# Reshaping a nanobody against a DUF982 domain-containing protein

The surface covered by the binder combined a helical face, where hydrophobic side chains lay among acidic ones, with a loop bearing a tryptophan. It belonged to a DUF982 domain-containing protein from the Rhizobium/Agrobacterium group, and the binder was a 122-residue nanobody.

Target sequence: MESGTNGSNFNLIGWRSSNVTSSIKRVFRPLRFDREGNGCIFIGSVEDAIEFVADSWPVRAGEAYENALQACIDGINDRISPNAVRQILYSSATAAGLHVSE

Starting nanobody: EVQLQASGGGFVQPGGSLRLSCAASGATSGVNLMGWFRQAPGKEREFVSAIISPPSSFHYYADSVKGRFTISRDNSKNTVYLQMNSLRAEDTATYYCAWLLLAKLVTGPPYWGQGTQVTVSS

Every structure, gain, loss and neutral result described here was computed rather than measured. Residues are numbered sequentially along each chain, not by an antibody scheme. Each round made one or more swaps in the parent sequence, meaning the best binder up to that point, either in its binding loops (CDRs) or in the supporting framework.

## Round 1: Leu102→Gly/Leu105→Val

With Leu102→Gly/Leu105→Val, the binder's predicted hold on the target loosened sharply. In CDR3, Leu102 had packed against target Ile50 and Leu69, while Leu105 had grazed target Ile13, Gly14 and Ile76. The variant could not be placed reliably. Both swaps removed hydrophobic surface, a plausible cost, but their effects could not be separated.

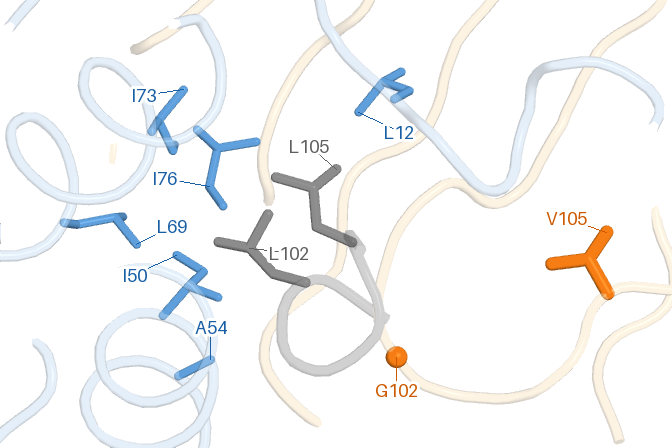
Leu102→Gly/Leu105→Val overlaid on the parent's pose near target Ile50, Leu69 and Ile76, with old side chains gray, new ones orange and target residues blue. Only one of the repeated predictions is pictured each time, with dashes for its possible hydrogen bonds; the text counts only contacts that most of the models share.

## Round 2: Ser57→Gln/Leu102→Phe

The binder bearing Ser57→Gln/Leu102→Phe was predicted to fall far short of the parent sequence. Ser57 in CDR2 had made no lasting contact, whereas binder Leu102 had rested on target Ile50 and Leu69. Phenylalanine preserved that hydrophobic character, yet no dependable complex emerged. The old contacts did not explain the loss.

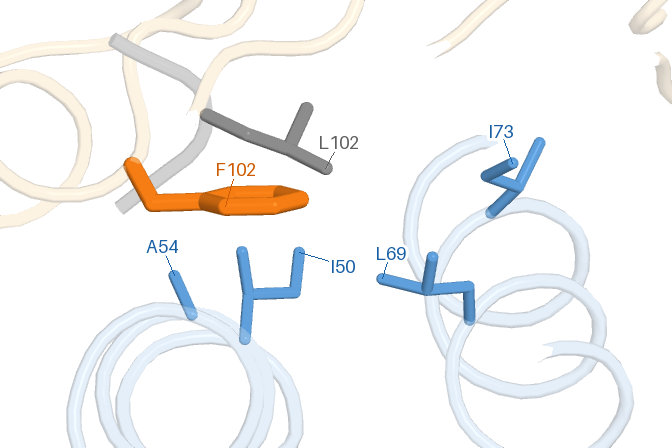
Leu102→Phe beside target Ile50, Ala54, Leu69 and Ile73.

## Round 3: Leu100→Tyr/Leu102→Arg

Next came Leu100→Tyr/Leu102→Arg, and computed affinity worsened greatly. Binder Leu100 had lain against target Trp15, and binder Leu102 against target Ile50 and Leu69. The variant's position was uncertain. Bringing a hydroxyl and a charge into these nonpolar contacts may have been costly, since both groups need polar partners when they leave water.

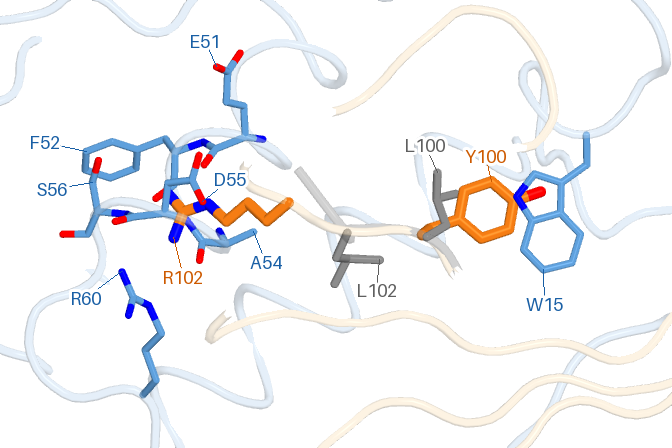
Leu100→Tyr/Leu102→Arg on the parent's pose, with target Trp15, Glu51, Ala54 and Asp55.

## Round 4: Ala103→Gly

For Ala103→Gly, the affinity estimate showed a steep decline from the parent sequence. Ala103 in CDR3 had packed against target Glu51, and the glycine variant had no trustworthy placement. Glycine removed the contacting methyl group and allowed more backbone freedom, which may have unsettled the loop.

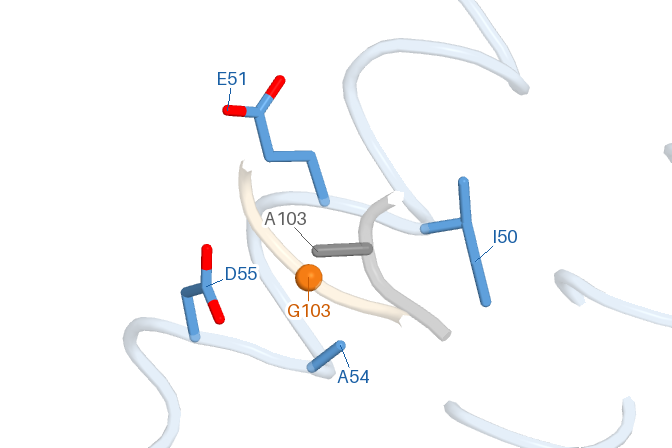
Ala103→Gly on the parent's pose, near target Glu51 and Asp55.

## Round 5: Leu102→Tyr

With Leu102→Tyr, the modelled grip became much weaker. The leucine's packing against target Ile50 and Leu69 gave way to an unresolved binding arrangement. This lone swap showed that position 102 was sensitive in itself, perhaps because the hydrophobic patch accommodated tyrosine's hydroxyl poorly.

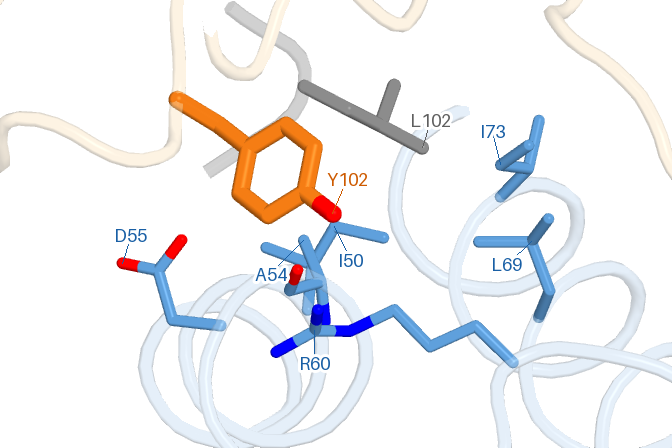
Leu102→Tyr on the parent's pose, among target Ile50, Ala54, Leu69 and Ile73.

## Round 6: Ala103→Tyr

The binder carrying Ala103→Tyr underperformed the parent sequence by a wide margin in the predictions. Alanine had fitted against target Glu51, but no reliable fit was found with tyrosine. A broad, rigid ring may have been awkward so close to the helix. The starting nanobody remained the parent.

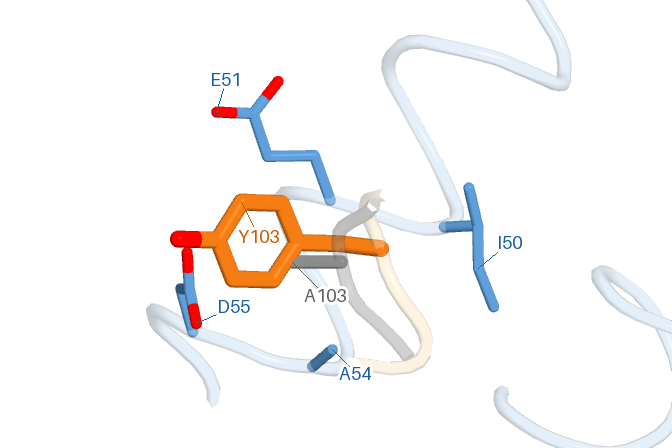
Ala103→Tyr on the parent's pose, beside target Glu51, Ala54 and Asp55.

## Round 7: His59→Trp

After His59→Trp, predicted affinity stayed about the same. His59 in CDR2 had only brushed target Gly4. Tryptophan packed against target Glu2 and Ser3 and formed a backbone-to-backbone hydrogen bond with target Thr5, while binder Phe58 also reached Ser3. Chain ends are often mobile, which might explain why these added contacts brought no clear benefit. The swap was not kept.

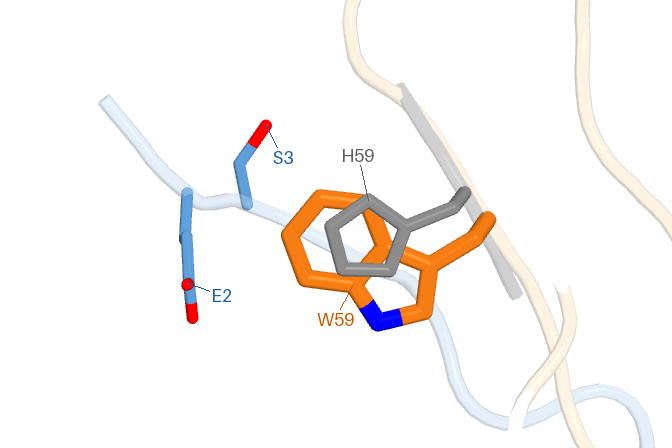
His59→Trp with target Glu2 and Ser3.

## Round 8: Pro110→Val

Pro110→Val gave an improvement in computed affinity over the parent sequence. Pro110 in CDR3 had rested on target Trp15; valine met target Ile13 instead, and the binder shifted. Binder Ala50 gained packing against target Phe10, binder Ala103 moved from target Glu51 to Asp55, and the backbone of binder Leu105 formed a hydrogen bond to Glu51.

Removing proline's backbone constraint while retaining a hydrophobic side chain may have let the loop settle more favorably. Val110 was carried forward in the new parent sequence.

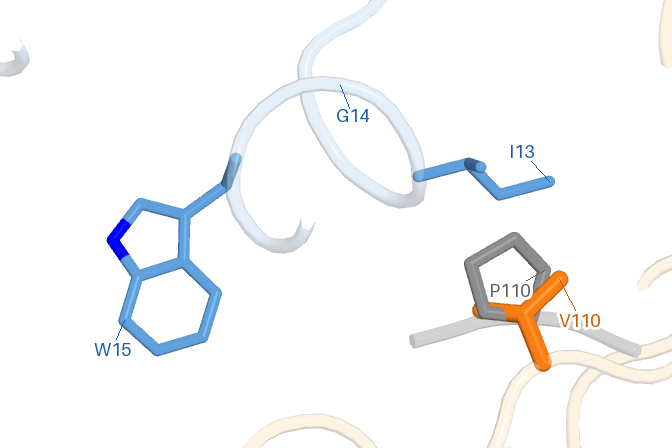
Pro110→Val alongside target Ile13, Gly14 and Trp15.

## Round 9: Gly108→Arg

With Gly108→Arg, the predicted hold loosened. Gly108 in CDR3 had made a backbone hydrogen bond to target Arg16, whereas the new arginine merely skimmed target Asn19. The binder shifted, gaining packing on target Trp15 and Leu69 but losing some on Phe10 and Glu51. A long, positive side chain near target Arg16 may have disfavored the close approach that glycine allowed.

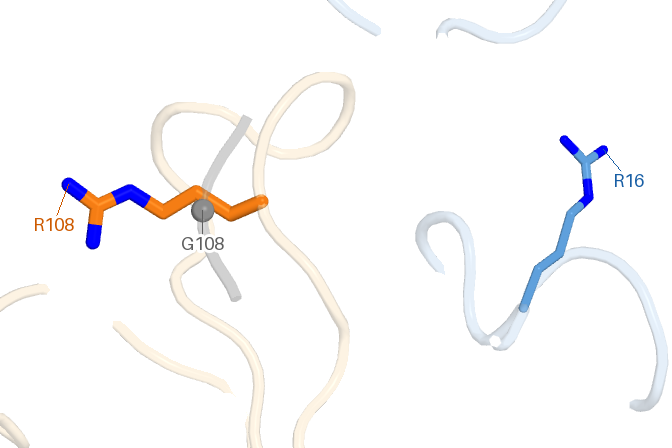
Gly108→Arg and target Arg16.

## Round 10: Leu33→Lys/Ser56→Ile

The binder bearing Leu33→Lys/Ser56→Ile was computed to fare far worse than the parent sequence. Leu33 in CDR1 had packed against target Phe10 and Leu12, and Ser56 in CDR2 had lightly touched target Glu66 and Leu69. No convincing arrangement replaced these contacts. Lysine's charge may have suited its hydrophobic neighbors poorly, although the isoleucine could also have contributed.

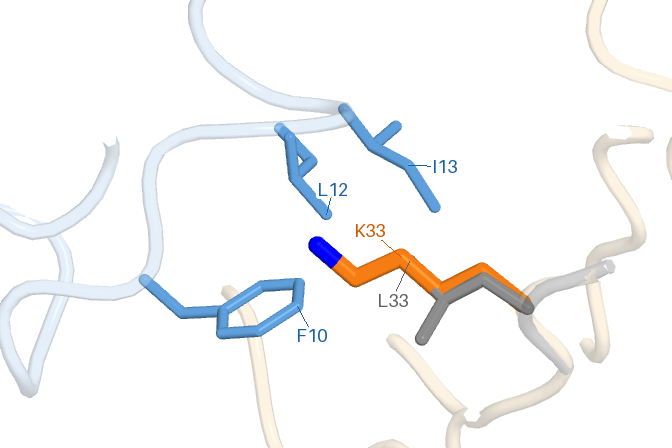
Leu33→Lys on the parent's pose, near target Phe10, Leu12 and Ile13.

## Round 11: Lys104→Arg

Lys104→Arg followed, and expected affinity was essentially maintained. Both the old and new CDR3 side chains made only glancing contact with target Glu51. Exchanging one positive residue for another at this peripheral position apparently mattered little, and the parent kept its lysine.

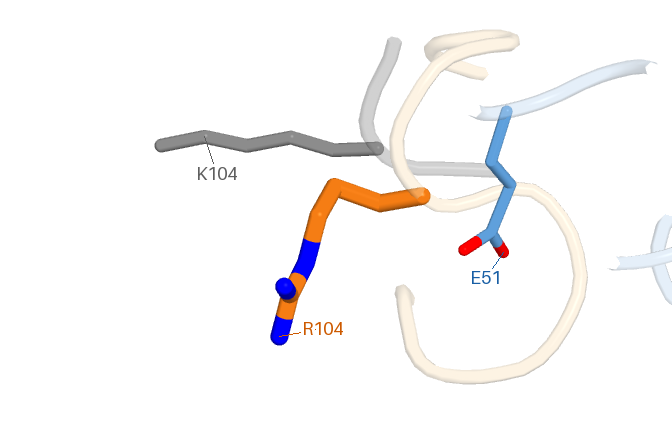
Lys104→Arg next to target Glu51.

## Round 12: Phe58→Thr

For Phe58→Thr, modelled affinity declined from that of the parent sequence. The CDR2 ring had spread across target Glu66, Leu69 and Gln70, where threonine offered a hydrogen bond to Glu66. As the binder shifted, its Leu105 and Val106 lost their backbone hydrogen bonds to target Glu51, and Val106 lost its packing there. The new polar contact apparently could not compensate.

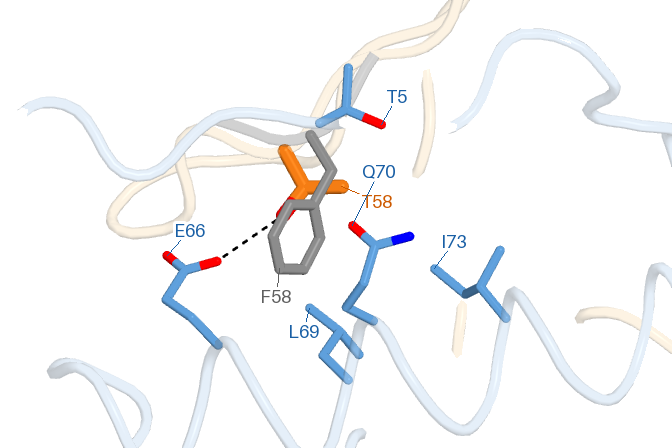
Phe58→Thr with target Glu66, Leu69, Gln70 and Ile73.

## Round 13: Leu105→Glu

With Leu105→Glu, the computed hold weakened drastically. In the parent, binder Leu105 had nestled among target Leu12, Ile50, Glu51 and Ile76, with its backbone hydrogen-bonded to Glu51. The variant could not be positioned with confidence. Glutamate probably clashed chemically with this site, bringing a negative charge among hydrophobic groups and beside another acid.

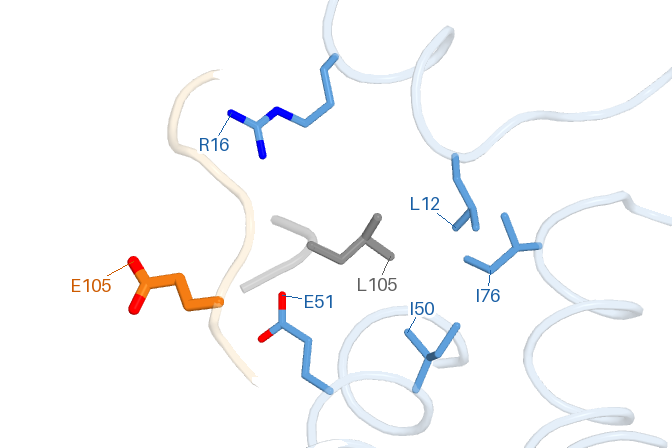
Leu105→Glu on the parent's pose, among target Leu12, Ile50, Glu51 and Ile76.

## Round 14: Leu33→Arg

The binder carrying Leu33→Arg was predicted to trail far behind the parent sequence. Leucine had packed against target Phe10 and Leu12, and arginine left no reliable complex to inspect. Here the change at position 33 stood alone, strengthening the inference that this nonpolar contact tolerated a long, charged side chain poorly.

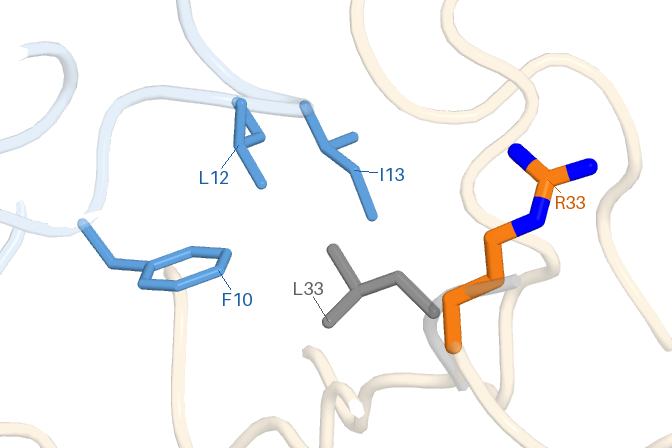
Leu33→Arg on the parent's pose, beside target Phe10, Leu12 and Ile13.

## Round 15: Pro55→Ala

After Pro55→Ala, predicted affinity dropped steeply. Pro55 in CDR2 had sat against target Ala61, while alanine only grazed target Arg60, Tyr65 and Glu66. Binder Leu102 gained packing on target Leu69, and binder Lys104 formed a salt bridge with target Glu51. However, binder Leu105 and Val106 lost their backbone hydrogen bonds to Glu51, along with Val106's packing there. Proline's rigidity may have helped position the interface well beyond its own loop.

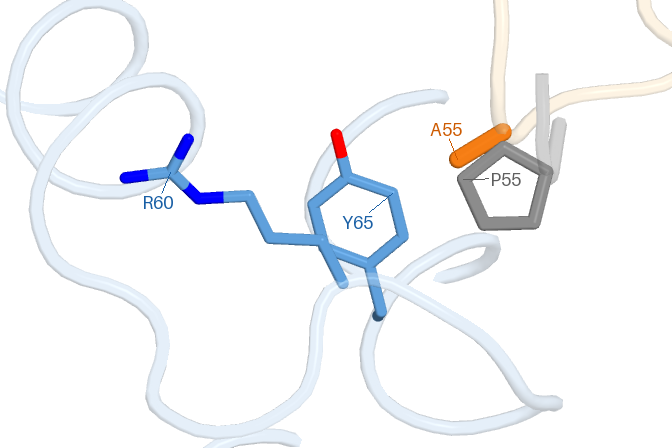
Pro55→Ala with the parent overlaid on the new pose, near target Arg60 and Tyr65.

## Round 16: Ile52→Arg/Val106→Tyr

Ile52→Arg/Val106→Tyr brought a large decline in estimated affinity from the parent sequence. Ile52 in CDR2 had contacted target Ile73. Val106 in CDR3 had packed against target Glu47 and Glu51, with a backbone hydrogen bond to the latter. The variant's placement remained doubtful. Charge at the first site, bulk at the second, or both could have been responsible.

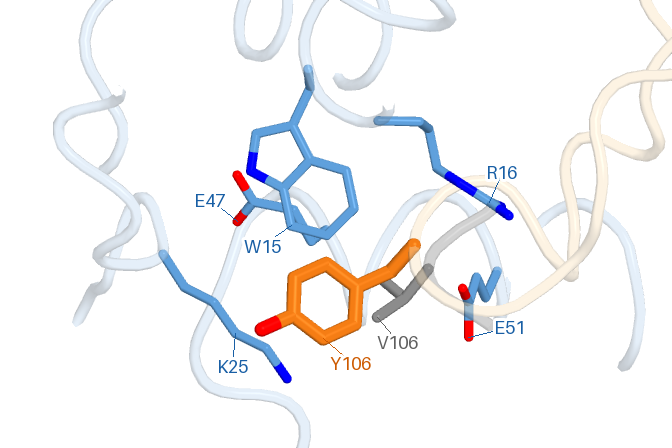
Val106→Tyr on the parent's pose, with target Trp15, Arg16, Glu47 and Glu51.

## Round 17: Leu33→Pro/Ser56→Thr

With Leu33→Pro/Ser56→Thr, the modelled grip slackened greatly. Binder Leu33 had leaned on target Phe10 and Leu12, while binder Ser56 had scarcely reached target Glu66 and Leu69. No credible binding geometry emerged. Proline may have reduced that packing or distorted the backbone, but the threonine's share was unknown.

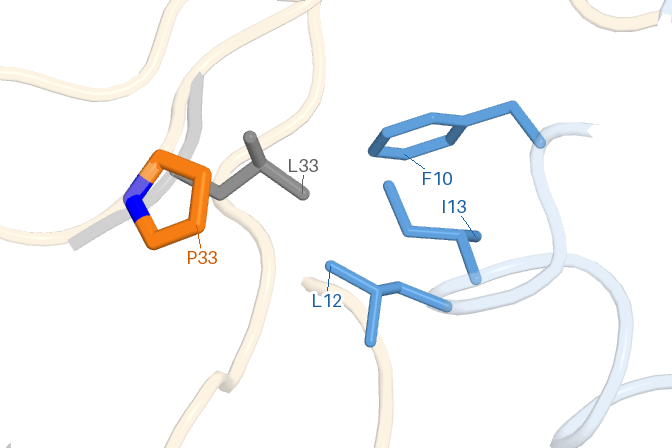
Leu33→Pro on the parent's pose, next to target Phe10, Leu12 and Ile13.

## Round 18: Leu102→Phe/Ala103→Lys

The binder bearing Leu102→Phe/Ala103→Lys was predicted to outperform the parent sequence by a wide margin. Binder Leu102 had packed against target Ile50; phenylalanine also reached target Ala54, Leu69 and Ile73. Binder Ala103 had rested against target Asp55, and lysine turned that contact into a salt bridge.

The binder shifted, bringing its Leu33 onto target Trp15, its Ile52 onto target Leu69 and its Pro55 onto target Arg60. Binder Leu33 left target Leu12, and binder Phe47 and Ala50 left target Phe10.

Broader hydrophobic packing beside a complementary charge plausibly explained the gain, though neither swap could be credited alone. Phe102 had accompanied a large loss in round 2, with Gln57 present and without Lys103 or Val110, so that pairing had been a poor guide to this one. Both swaps were kept.

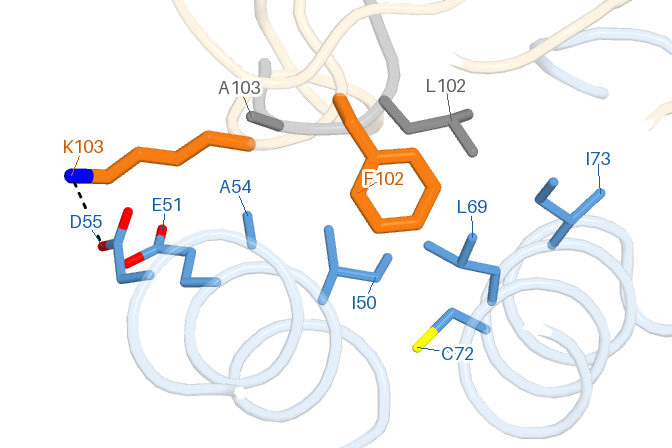
Leu102→Phe/Ala103→Lys with target Ile50, Ala54, Asp55, Leu69 and Ile73.

## The resulting design

The best design overall combined Leu102→Phe/Ala103→Lys/Pro110→Val. It was predicted to bind far better than the starting nanobody, and its interface was modelled with confidence.

Final sequence: EVQLQASGGGFVQPGGSLRLSCAASGATSGVNLMGWFRQAPGKEREFVSAIISPPSSFHYYADSVKGRFTISRDNSKNTVYLQMNSLRAEDTATYYCAWLLFKKLVTGPVYWGQGTQVTVSS

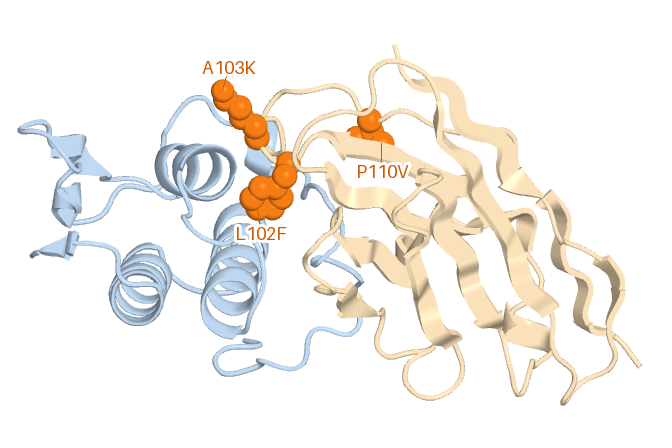
The whole final complex, with the target pale blue, the binder pale orange and side chains that differ from the start shown as orange spheres.

## What the target wanted from a binder

On the helical face, the predictions favored hydrophobic packing with a positive charge alongside. Binder Phe102 covered the patch around target Ile50, Leu69 and Ile73, supported by the binder's aliphatic Ile52 and Leu105 and aromatic Phe58, while binder Lys103 paired with target Asp55.

Target Trp15 formed the other center of the final model, surrounded by nonpolar binder residues including Leu33, Phe37, Leu100, Leu105 and Val110. Loop shape also seemed to matter. The backbones of binder Leu105, Val106 and Gly108 hydrogen-bonded to target Arg16, and the predictions preferred glycine to arginine at binder position 108, proline to alanine at 55, and valine to proline at 110.

The predictions argued against arginine at binder position 33, glutamate at 105, tyrosine at 102, glycine or tyrosine at 103, and trading the ring at 58 for threonine. Extra contacts with the target's N-terminal end offered no clear computed advantage.